Client: The target is a DUF2508 domain-containing protein from Bacillales, possibly just one domain of it.

Target sequence: MFGRKRKLKNEFDERLRSLMMETKEEWENAREIERYINDYDLEVITQRKIAESKHFYLFKEAKERRLGKD

My starting antibody Fv: VH: QVQLVQSGAEVKKPGSSVKVSCKASGGIDDSDVISWVRQAPGQGLEWMGGILPLLRTTNYAQKFQGRVTITADESTSTAYMELSSLRSEDTAVYYCARVDYLSLINPEDEVWGQGTMVTVSS VL: QSVLTQPPSVSGAPGQRVTISCTGGNSNILLRYDVHWYQQLPGAAPKLLIYGNNKRPSGVPDRFSGSQSGTSASLAITGLQADDEADYYCQSREFIHYRMFFGGGTQLTVL

In silico complex, binder last:
Amino acid sequence: MFGRKRKLKNEFDERLRSLMMETKEEWENAREIERYINDYDLEVITQRKIAESKHFYLFKEAKERRLGKD
Amino acid sequence: QVQLVQSGAEVKKPGSSVKVSCKASGGIDDSDVISWVRQAPGQGLEWMGGILPLLRTTNYAQKFQGRVTITADESTSTAYMELSSLRSEDTAVYYCARVDYLSLINPEDEVWGQGTMVTVSS
Amino acid sequence: QSVLTQPPSVSGAPGQRVTISCTGGNSNILLRYDVHWYQQLPGAAPKLLIYGNNKRPSGVPDRFSGSQSGTSASLAITGLQADDEADYYCQSREFIHYRMFFGGGTQLTVL
Repeated sequence: MFGRKRKLKNEFDERLRSLMMETKEEWENAREIERYINDYDLEVITQRKIAESKHFYLFKEAKERRLGKD
Repeated sequence: QVQLVQSGAEVKKPGSSVKVSCKASGGIDDSDVISWVRQAPGQGLEWMGGILPLLRTTNYAQKFQGRVTITADESTSTAYMELSSLRSEDTAVYYCARVDYLSLINPEDEVWGQGTMVTVSS
Repeated sequence: QSVLTQPPSVSGAPGQRVTISCTGGNSNILLRYDVHWYQQLPGAAPKLLIYGNNKRPSGVPDRFSGSQSGTSASLAITGLQADDEADYYCQSREFIHYRMFFGGGTQLTVL
């Protein structure tokens, strides 16, 4: 039973890390687009805020779920 | 109030290794990014690498790839930087710095250690 | 080769204004990332002075200010004081790999 729980947690943690890295890239790209384009493009600003919020939400979830810890 | 206290000065011979410690008085959270930056005498600041324990990611400057190892131990609130195959040009002050990952864009809460002088001489 | 270029030195008299430039050179890093500024007093660790191009951490007086336009950034210090004599570094960050890109540093002398 402990082996199965640990294996499932490890698989979940691996997927969560992959998703966090993916959302981090999306956030960085959205910041690059915003910085490169006109300051008052509402859609570009909104996309950066969405990407940022998604990544930070996921990071807070990972910390609450004790990613990488028993 | 987080303070970073680094290990004392070291004198090393070429070809040896050095391991510098960086202890956080308020603790190191796995959500902290710990970075290592060095400064040779009379020279500028040079980033060596950083670690984010929560994501288990460690990244090094290409110049140090293969010679540097950065680790963190949450239970002792201590980060380490080990540099191997030392050369005279590795003589420098080595700093650790800490910022919460959620603050990377706006690193207002970043703190630095006092620095550790490493002298490499034959 | 520093990705960010700064003048090696600047000087000013007490009470005056000085500026320190920071440019991205060929990399155009400043089109992509914010600029941060650090003060390093003699014998001390670097201290964050300006972040996000123009924001001051708590405790940094408003006579320190930053600006950024295109591929260039600037730190301005007004009301220059003897205690401002230090090295100043611009810095930018790449978040995916936690990289820091420092300028070569600028030595400020107060005459």

Where does it sit?

Consultant: On a mostly helical surface, where the target's Met20, Met21, Trp27, Phe56 and Phe59 lie among charged side chains. Numbering runs sequentially along each chain, without an antibody scheme. All structures and effects here are computed predictions, judged at the interface, rather than measurements. Each mutant is compared with the parent, the best design up to that point.

Client: What about heavy-chain I105V? This CDR-H3 isoleucine packs against the target's Trp27 and Arg31.

Consultant: Predicted binding is essentially unchanged, so the parent stays. The shorter valine keeps no steady contact, suggesting that this packing contributes little here.

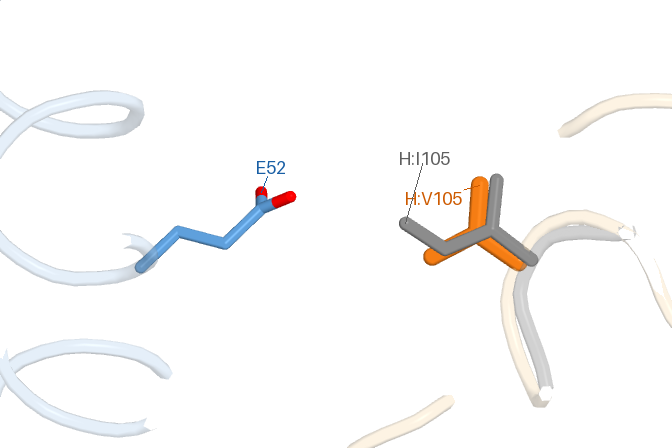
Heavy-chain I105V near target Glu52, with the old binder laid onto the new pose; in close-ups the old side chain is gray, the new one orange and the target blue. Here and below, any dashes link polar atoms that lie close in one sampled model; the discussion ignores those that don't recur across predictions.

Client: And heavy-chain L54Y + light-chain D34W + F95H? Leu54, in CDR-H2, touches target Phe59, Lys63 and Leu67. Asp34, in CDR-L1, forms salt bridges with target Arg31 and Arg35. Phe95, in CDR-L3, lies against target Glu28 and Arg31, its backbone hydrogen-bonded to Lys24.

Consultant: Computed binding goes up, and this becomes the parent. The pose shifts: Tyr54 packs against the target's Met20, Phe59, Ala62 and Arg66, with a backbone hydrogen bond to Arg17. His95 meets target Trp27 and Phe56, while Trp34 has no steady partner. Heavy-chain Asp100 gains a salt bridge to target Lys63. The new aromatic packing may help, but this mutant cannot apportion credit.

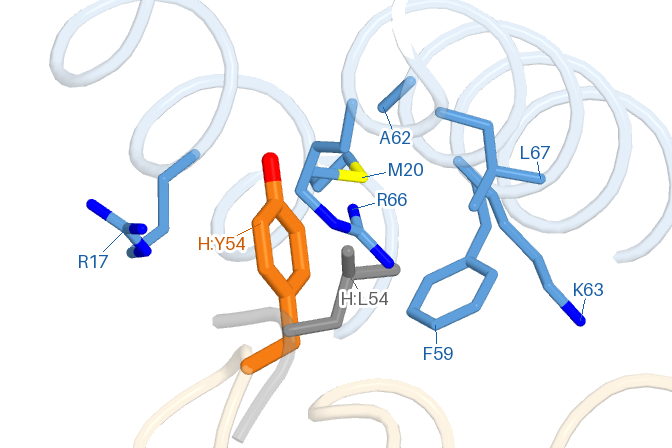
Heavy-chain L54Y with target Arg17, Met20, Phe59, Ala62, Lys63, Arg66 and Leu67.

Client: Take heavy-chain Y54D + R56H + T57M. Tyr54 has the contacts just described, Arg56 pairs with target Glu14 and lies against Arg17, and Thr57 touches target Met21.

Consultant: It is far less likely to bind, by the model, and no reliable pose emerges. Putting a carboxylate in a largely nonpolar patch while removing a salt bridge could explain that.

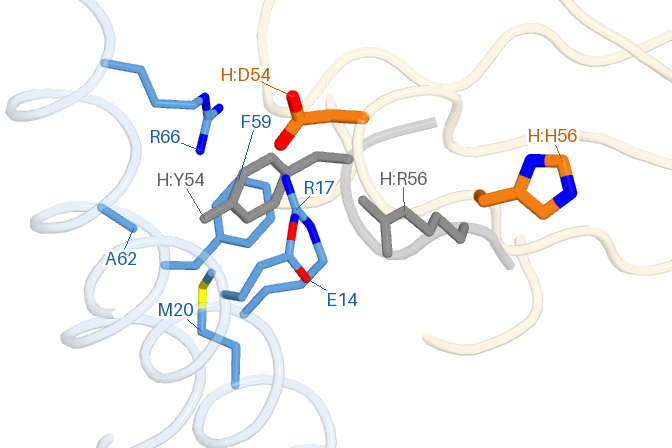
Heavy-chain Y54D and R56H laid onto the parent's pose, near target Glu14, Arg17, Met20 and Phe59.

Client: What does light-chain I96F do? Ile96 packs against target Trp27, Glu28 and Arg31, and its backbone bonds to Lys24.

Consultant: It is expected to hurt. Phenylalanine keeps those contacts except Arg31, and the heavy-chain Asp100 salt bridge disappears. The ring may fit less well than a compact, branched side chain.

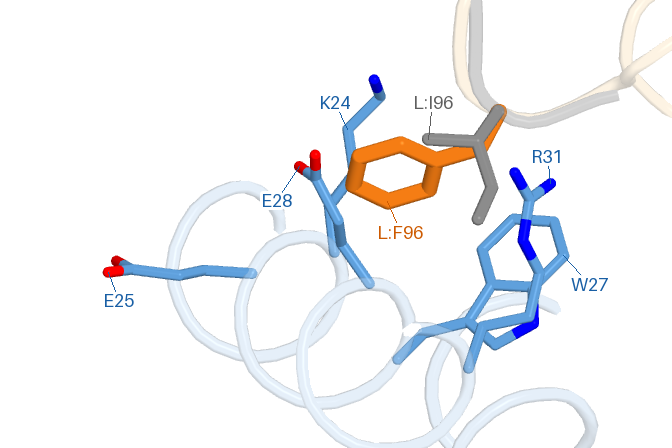
Light-chain I96F with target Lys24, Trp27, Glu28 and Arg31.

Client: Consider heavy-chain I28L + light-chain H95F + I96F. Ile28, in CDR-H1, has no steady contact; His95 and Ile96 both touch target Trp27.

Consultant: Predicted binding is much weaker, with no dependable pose. I96F is already unfavorable alone, and adjacent phenylalanines may crowd the loop.

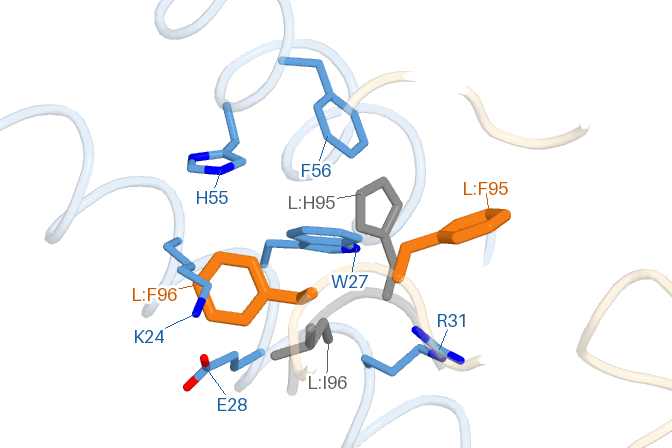
Light-chain H95F and I96F laid onto the parent's pose, near target Trp27, Glu28 and Phe56.

Client: How about heavy-chain Y54L + I105L + light-chain H95F? Tyr54 covers the target's Met20 and Phe59 patch, Ile105 now lacks a steady partner, and His95 touches target Trp27 and Phe56.

Consultant: This is a poorer predicted binder. On the target, Leu54 keeps Arg17 and Phe59 and reaches Leu67, but loses Met20, Ala62 and Arg66. Leu105 touches Arg31, and Phe95 meets Lys24 and Trp27. Reduced coverage at position 54 is one possible cause.

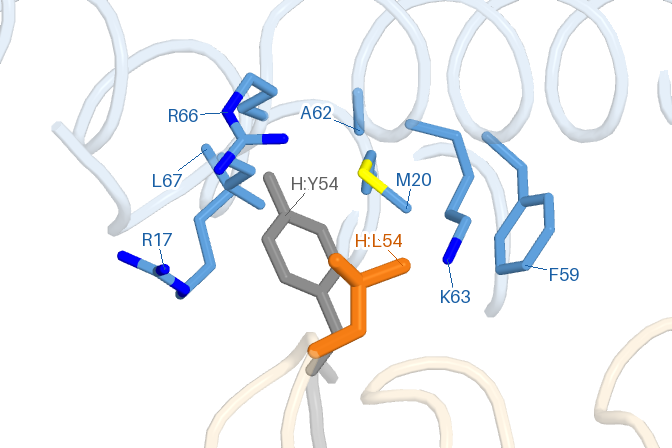
Heavy-chain Y54L with target Met20, Phe59, Arg66 and Leu67.

Client: And light-chain H95F alone, replacing that histidine against target Trp27 and Phe56?

Consultant: Computed binding goes down. Phenylalanine only grazes Trp27, and heavy-chain Asp100 loses its salt bridge. This isolates a preference for histidine, whose smaller, polar ring probably seats better here.

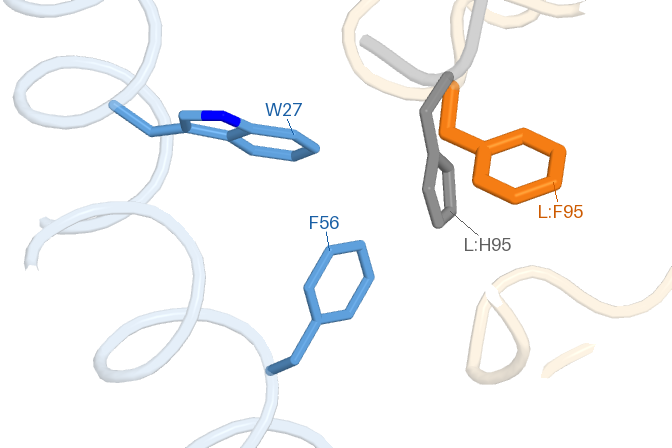
Light-chain H95F with target Trp27 and Phe56.

Client: What of light-chain Y33Q? This CDR-L1 tyrosine rests against target Arg31.

Consultant: Predicted binding is stronger, making this the parent. Glutamine hardly reaches Arg31, but light-chain Arg32 gains packing with target Glu34, and light-chain His97 hydrogen-bonds to target Glu28. Removing the ring may let nearby residues settle, although light-chain His95 loses target Phe56.

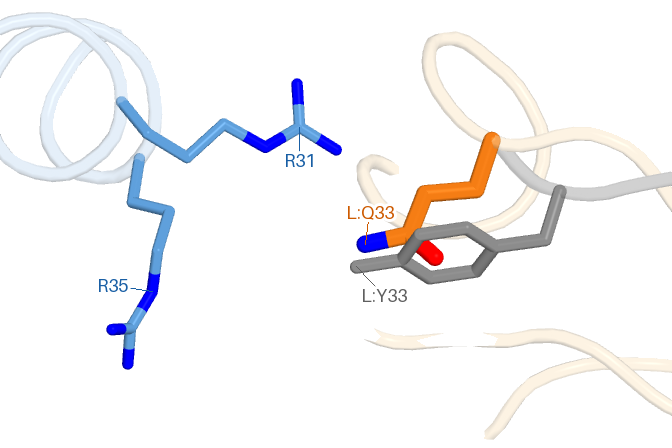
Light-chain Y33Q with target Arg31 and Arg35.

Client: Now heavy-chain D30Y + Y54F + L102Y. On the target, Asp30 pairs with Arg66, Tyr54 packs against Met20, Phe59 and Arg66, and Leu102 touches Phe59 and Lys60.

Consultant: Computed binding drops sharply. Tyr30 meets the target's Ala62, Phe54 its Arg17 and Met20, and Tyr102 its Phe56. These positions thus give up Phe59 and Arg66, a plausible cause, though no single substitution can be blamed.

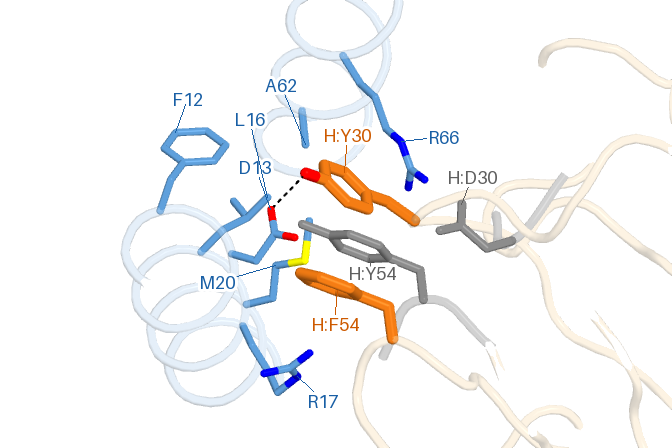
Heavy-chain Y54F and D30Y with target Arg17, Met20, Ala62 and Arg66.

Client: What about heavy-chain I105A + light-chain R32I + Q33Y? Ile105 now touches target Phe56, Arg32 forms a salt bridge with target Glu34, and Gln33 brushes target Arg31.

Consultant: The combination is expected to hurt. Ala105 has no steady contact, Ile32 packs against target Arg31 and Arg35, and Tyr33 hydrogen-bonds to Arg35. Those contacts apparently fail to offset losing the charge pair and undoing Y33Q.

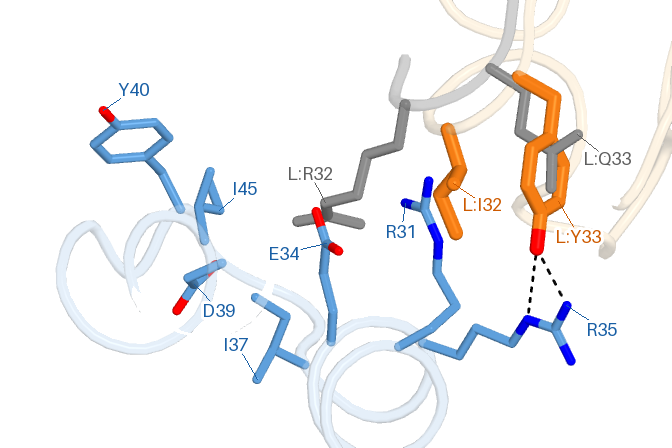
Light-chain R32I and Q33Y with target Arg31, Glu34 and Arg35.

Client: And heavy-chain D30N, at the aspartate paired with target Arg66?

Consultant: Computed binding holds about level, and the parent stays. Asparagine makes no lasting contact, so that salt bridge seems dispensable, perhaps because water competes for it.

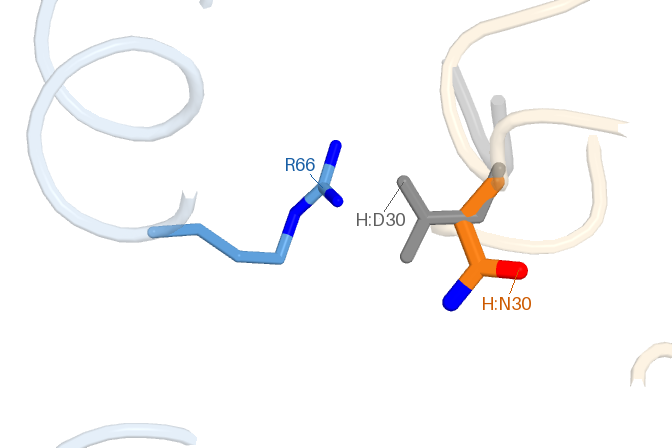
Heavy-chain D30N with target Arg66.

Client: Take heavy-chain Y54A + T57I + I105L. Tyr54 lies against target Met20, Phe59 and Arg66, Thr57 against Met21, and Ile105 against Phe56.

Consultant: The model makes this much less likely to bind and finds no convincing pose. Alanine cannot cover the tyrosine's patch, though the other substitutions may contribute.

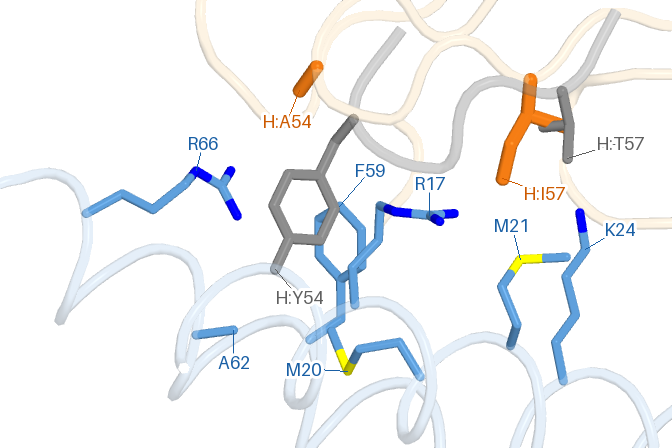
Heavy-chain Y54A and T57I laid onto the parent's pose, near target Met20, Met21, Phe59 and Arg66.

Client: How does heavy-chain D29W fare? Asp29 only skims target Lys63 and Arg66.

Consultant: Predicted binding barely moves, so it is not kept. Tryptophan finds no steady partner, suggesting a peripheral position where bulk adds nothing.

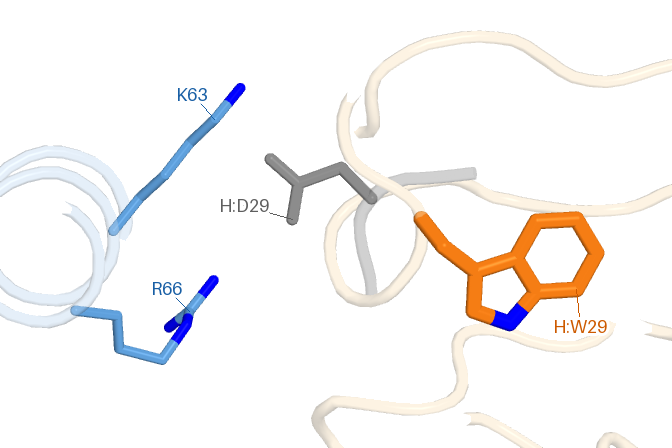
Heavy-chain D29W with target Lys63 and Arg66.

Client: Consider heavy-chain T57I + L102F + light-chain R32V. Thr57 touches target Met21, Leu102 target Phe59 and Lys60, and Arg32 pairs with target Glu34.

Consultant: It is a far poorer predicted binder, without a trustworthy pose. Valine cannot form the salt bridge, and a ring at 102 may fit badly, but the effects cannot be separated.

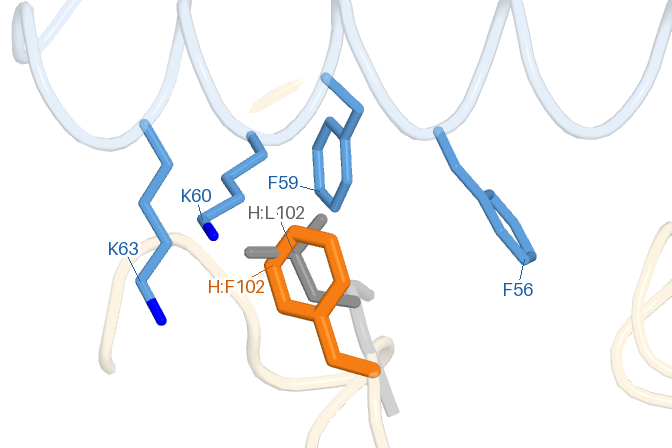
Heavy-chain L102F with target Phe56, Phe59, Lys60 and Lys63.

Client: What about heavy-chain R56S? Arg56 pairs with target Glu14 but also lies against the like-charged Arg17.

Consultant: Predicted binding is weaker. Serine holds on to neither, so the arginine's salt bridge and packing probably outweigh the repulsion.

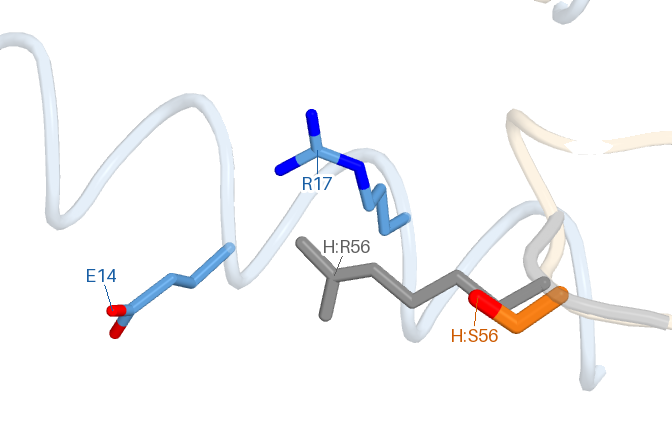
Heavy-chain R56S with target Glu14 and Arg17.

Client: And light-chain W34D? Trp34 has no steady target contact.

Consultant: Computed binding goes up greatly, and this becomes the parent. The restored aspartate has no steady contact either, while heavy-chain Ile105 gains packing with target Glu52. The contacts do not explain so large a gain. Negative charge might suit the target's arginines at a distance, or tryptophan might disturb the loops. Either way, a successful combination can hide an unfavorable substitution.

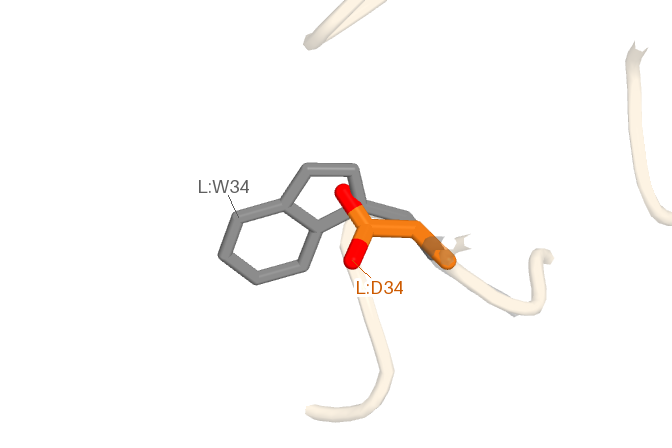
Light-chain W34D, with no target residue close enough to draw.

Client: What does light-chain I96F do in this parent? Ile96 packs against target Trp27 and Glu28, its backbone bonded to Lys24.

Consultant: Predicted binding is much weaker. Phe96 keeps Lys24 and Glu28 but loses Trp27, and light-chain His97 loses its hydrogen bond to Glu28. A new salt bridge from light-chain Glu94 to target Arg31 does not compensate. Again, the ring seems a poor fit.

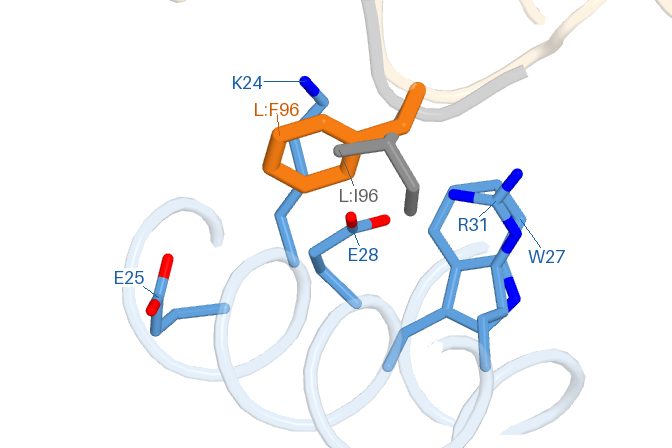
Light-chain I96F with target Lys24, Trp27 and Glu28.

Client: And heavy-chain Y101E? This CDR-H3 tyrosine hydrogen-bonds to target His55 and packs against His55, Phe56 and Phe59.

Consultant: It is expected to hurt severely, and no credible pose remains. Glutamate removes the ring and puts charge against an aromatic cluster, likely costing a central anchor.

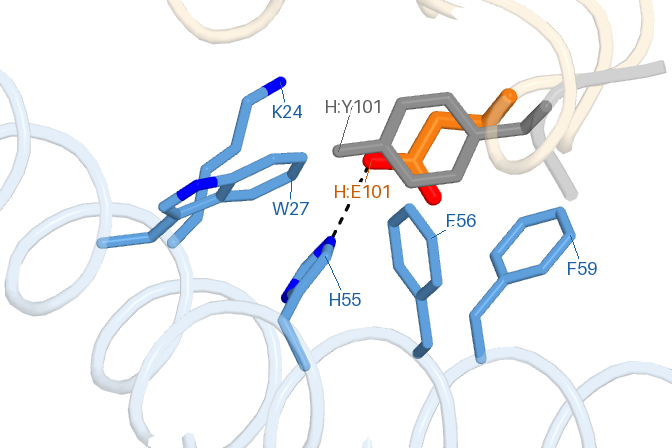
Heavy-chain Y101E laid onto the parent's pose, near target His55, Phe56 and Phe59.

Client: Which design comes out best?

Consultant: The one carrying heavy-chain L54Y + light-chain Y33Q + F95H, with light-chain Asp34 restored. It is a far better predicted binder than the start, with a confidently modelled interface.

Its sequence: VH: QVQLVQSGAEVKKPGSSVKVSCKASGGIDDSDVISWVRQAPGQGLEWMGGILPYLRTTNYAQKFQGRVTITADESTSTAYMELSSLRSEDTAVYYCARVDYLSLINPEDEVWGQGTMVTVSS VL: QSVLTQPPSVSGAPGQRVTISCTGGNSNILLRQDVHWYQQLPGAAPKLLIYGNNKRPSGVPDRFSGSQSGTSASLAITGLQADDEADYYCQSREHIHYRMFFGGGTQLTVL

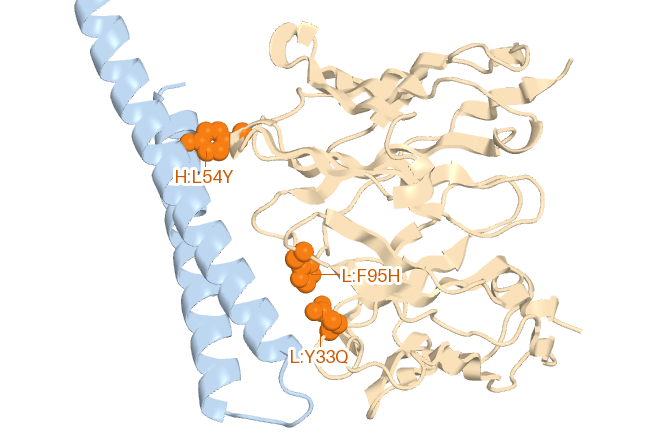
The final complex, target pale blue and binder pale orange, with side chains that differ from the start as orange spheres.

Client: So what does this target want from a binder?

Consultant: The predictions favor aromatic and aliphatic cover for its Met20, His55, Phe56 and Phe59, supplied by heavy-chain Tyr101, Tyr54, Leu55 and Leu102. Of these, only Tyr101 is tested alone. Against the target's Trp27, they favor light-chain His95 and Ile96, with Gln33 and Asp34 in CDR-L1 helping indirectly. Arginines suit the acidic edges: heavy-chain Arg56 at target Glu14 and, less certainly, light-chain Arg32 at target Glu34. Heavy-chain positions 29 and 30 look tolerant.

They argue against phenylalanine at light-chain 95 or 96, bulky aromatics at light-chain 33 or 34, acidic residues in the aromatic patch, and probably small side chains at heavy-chain 54.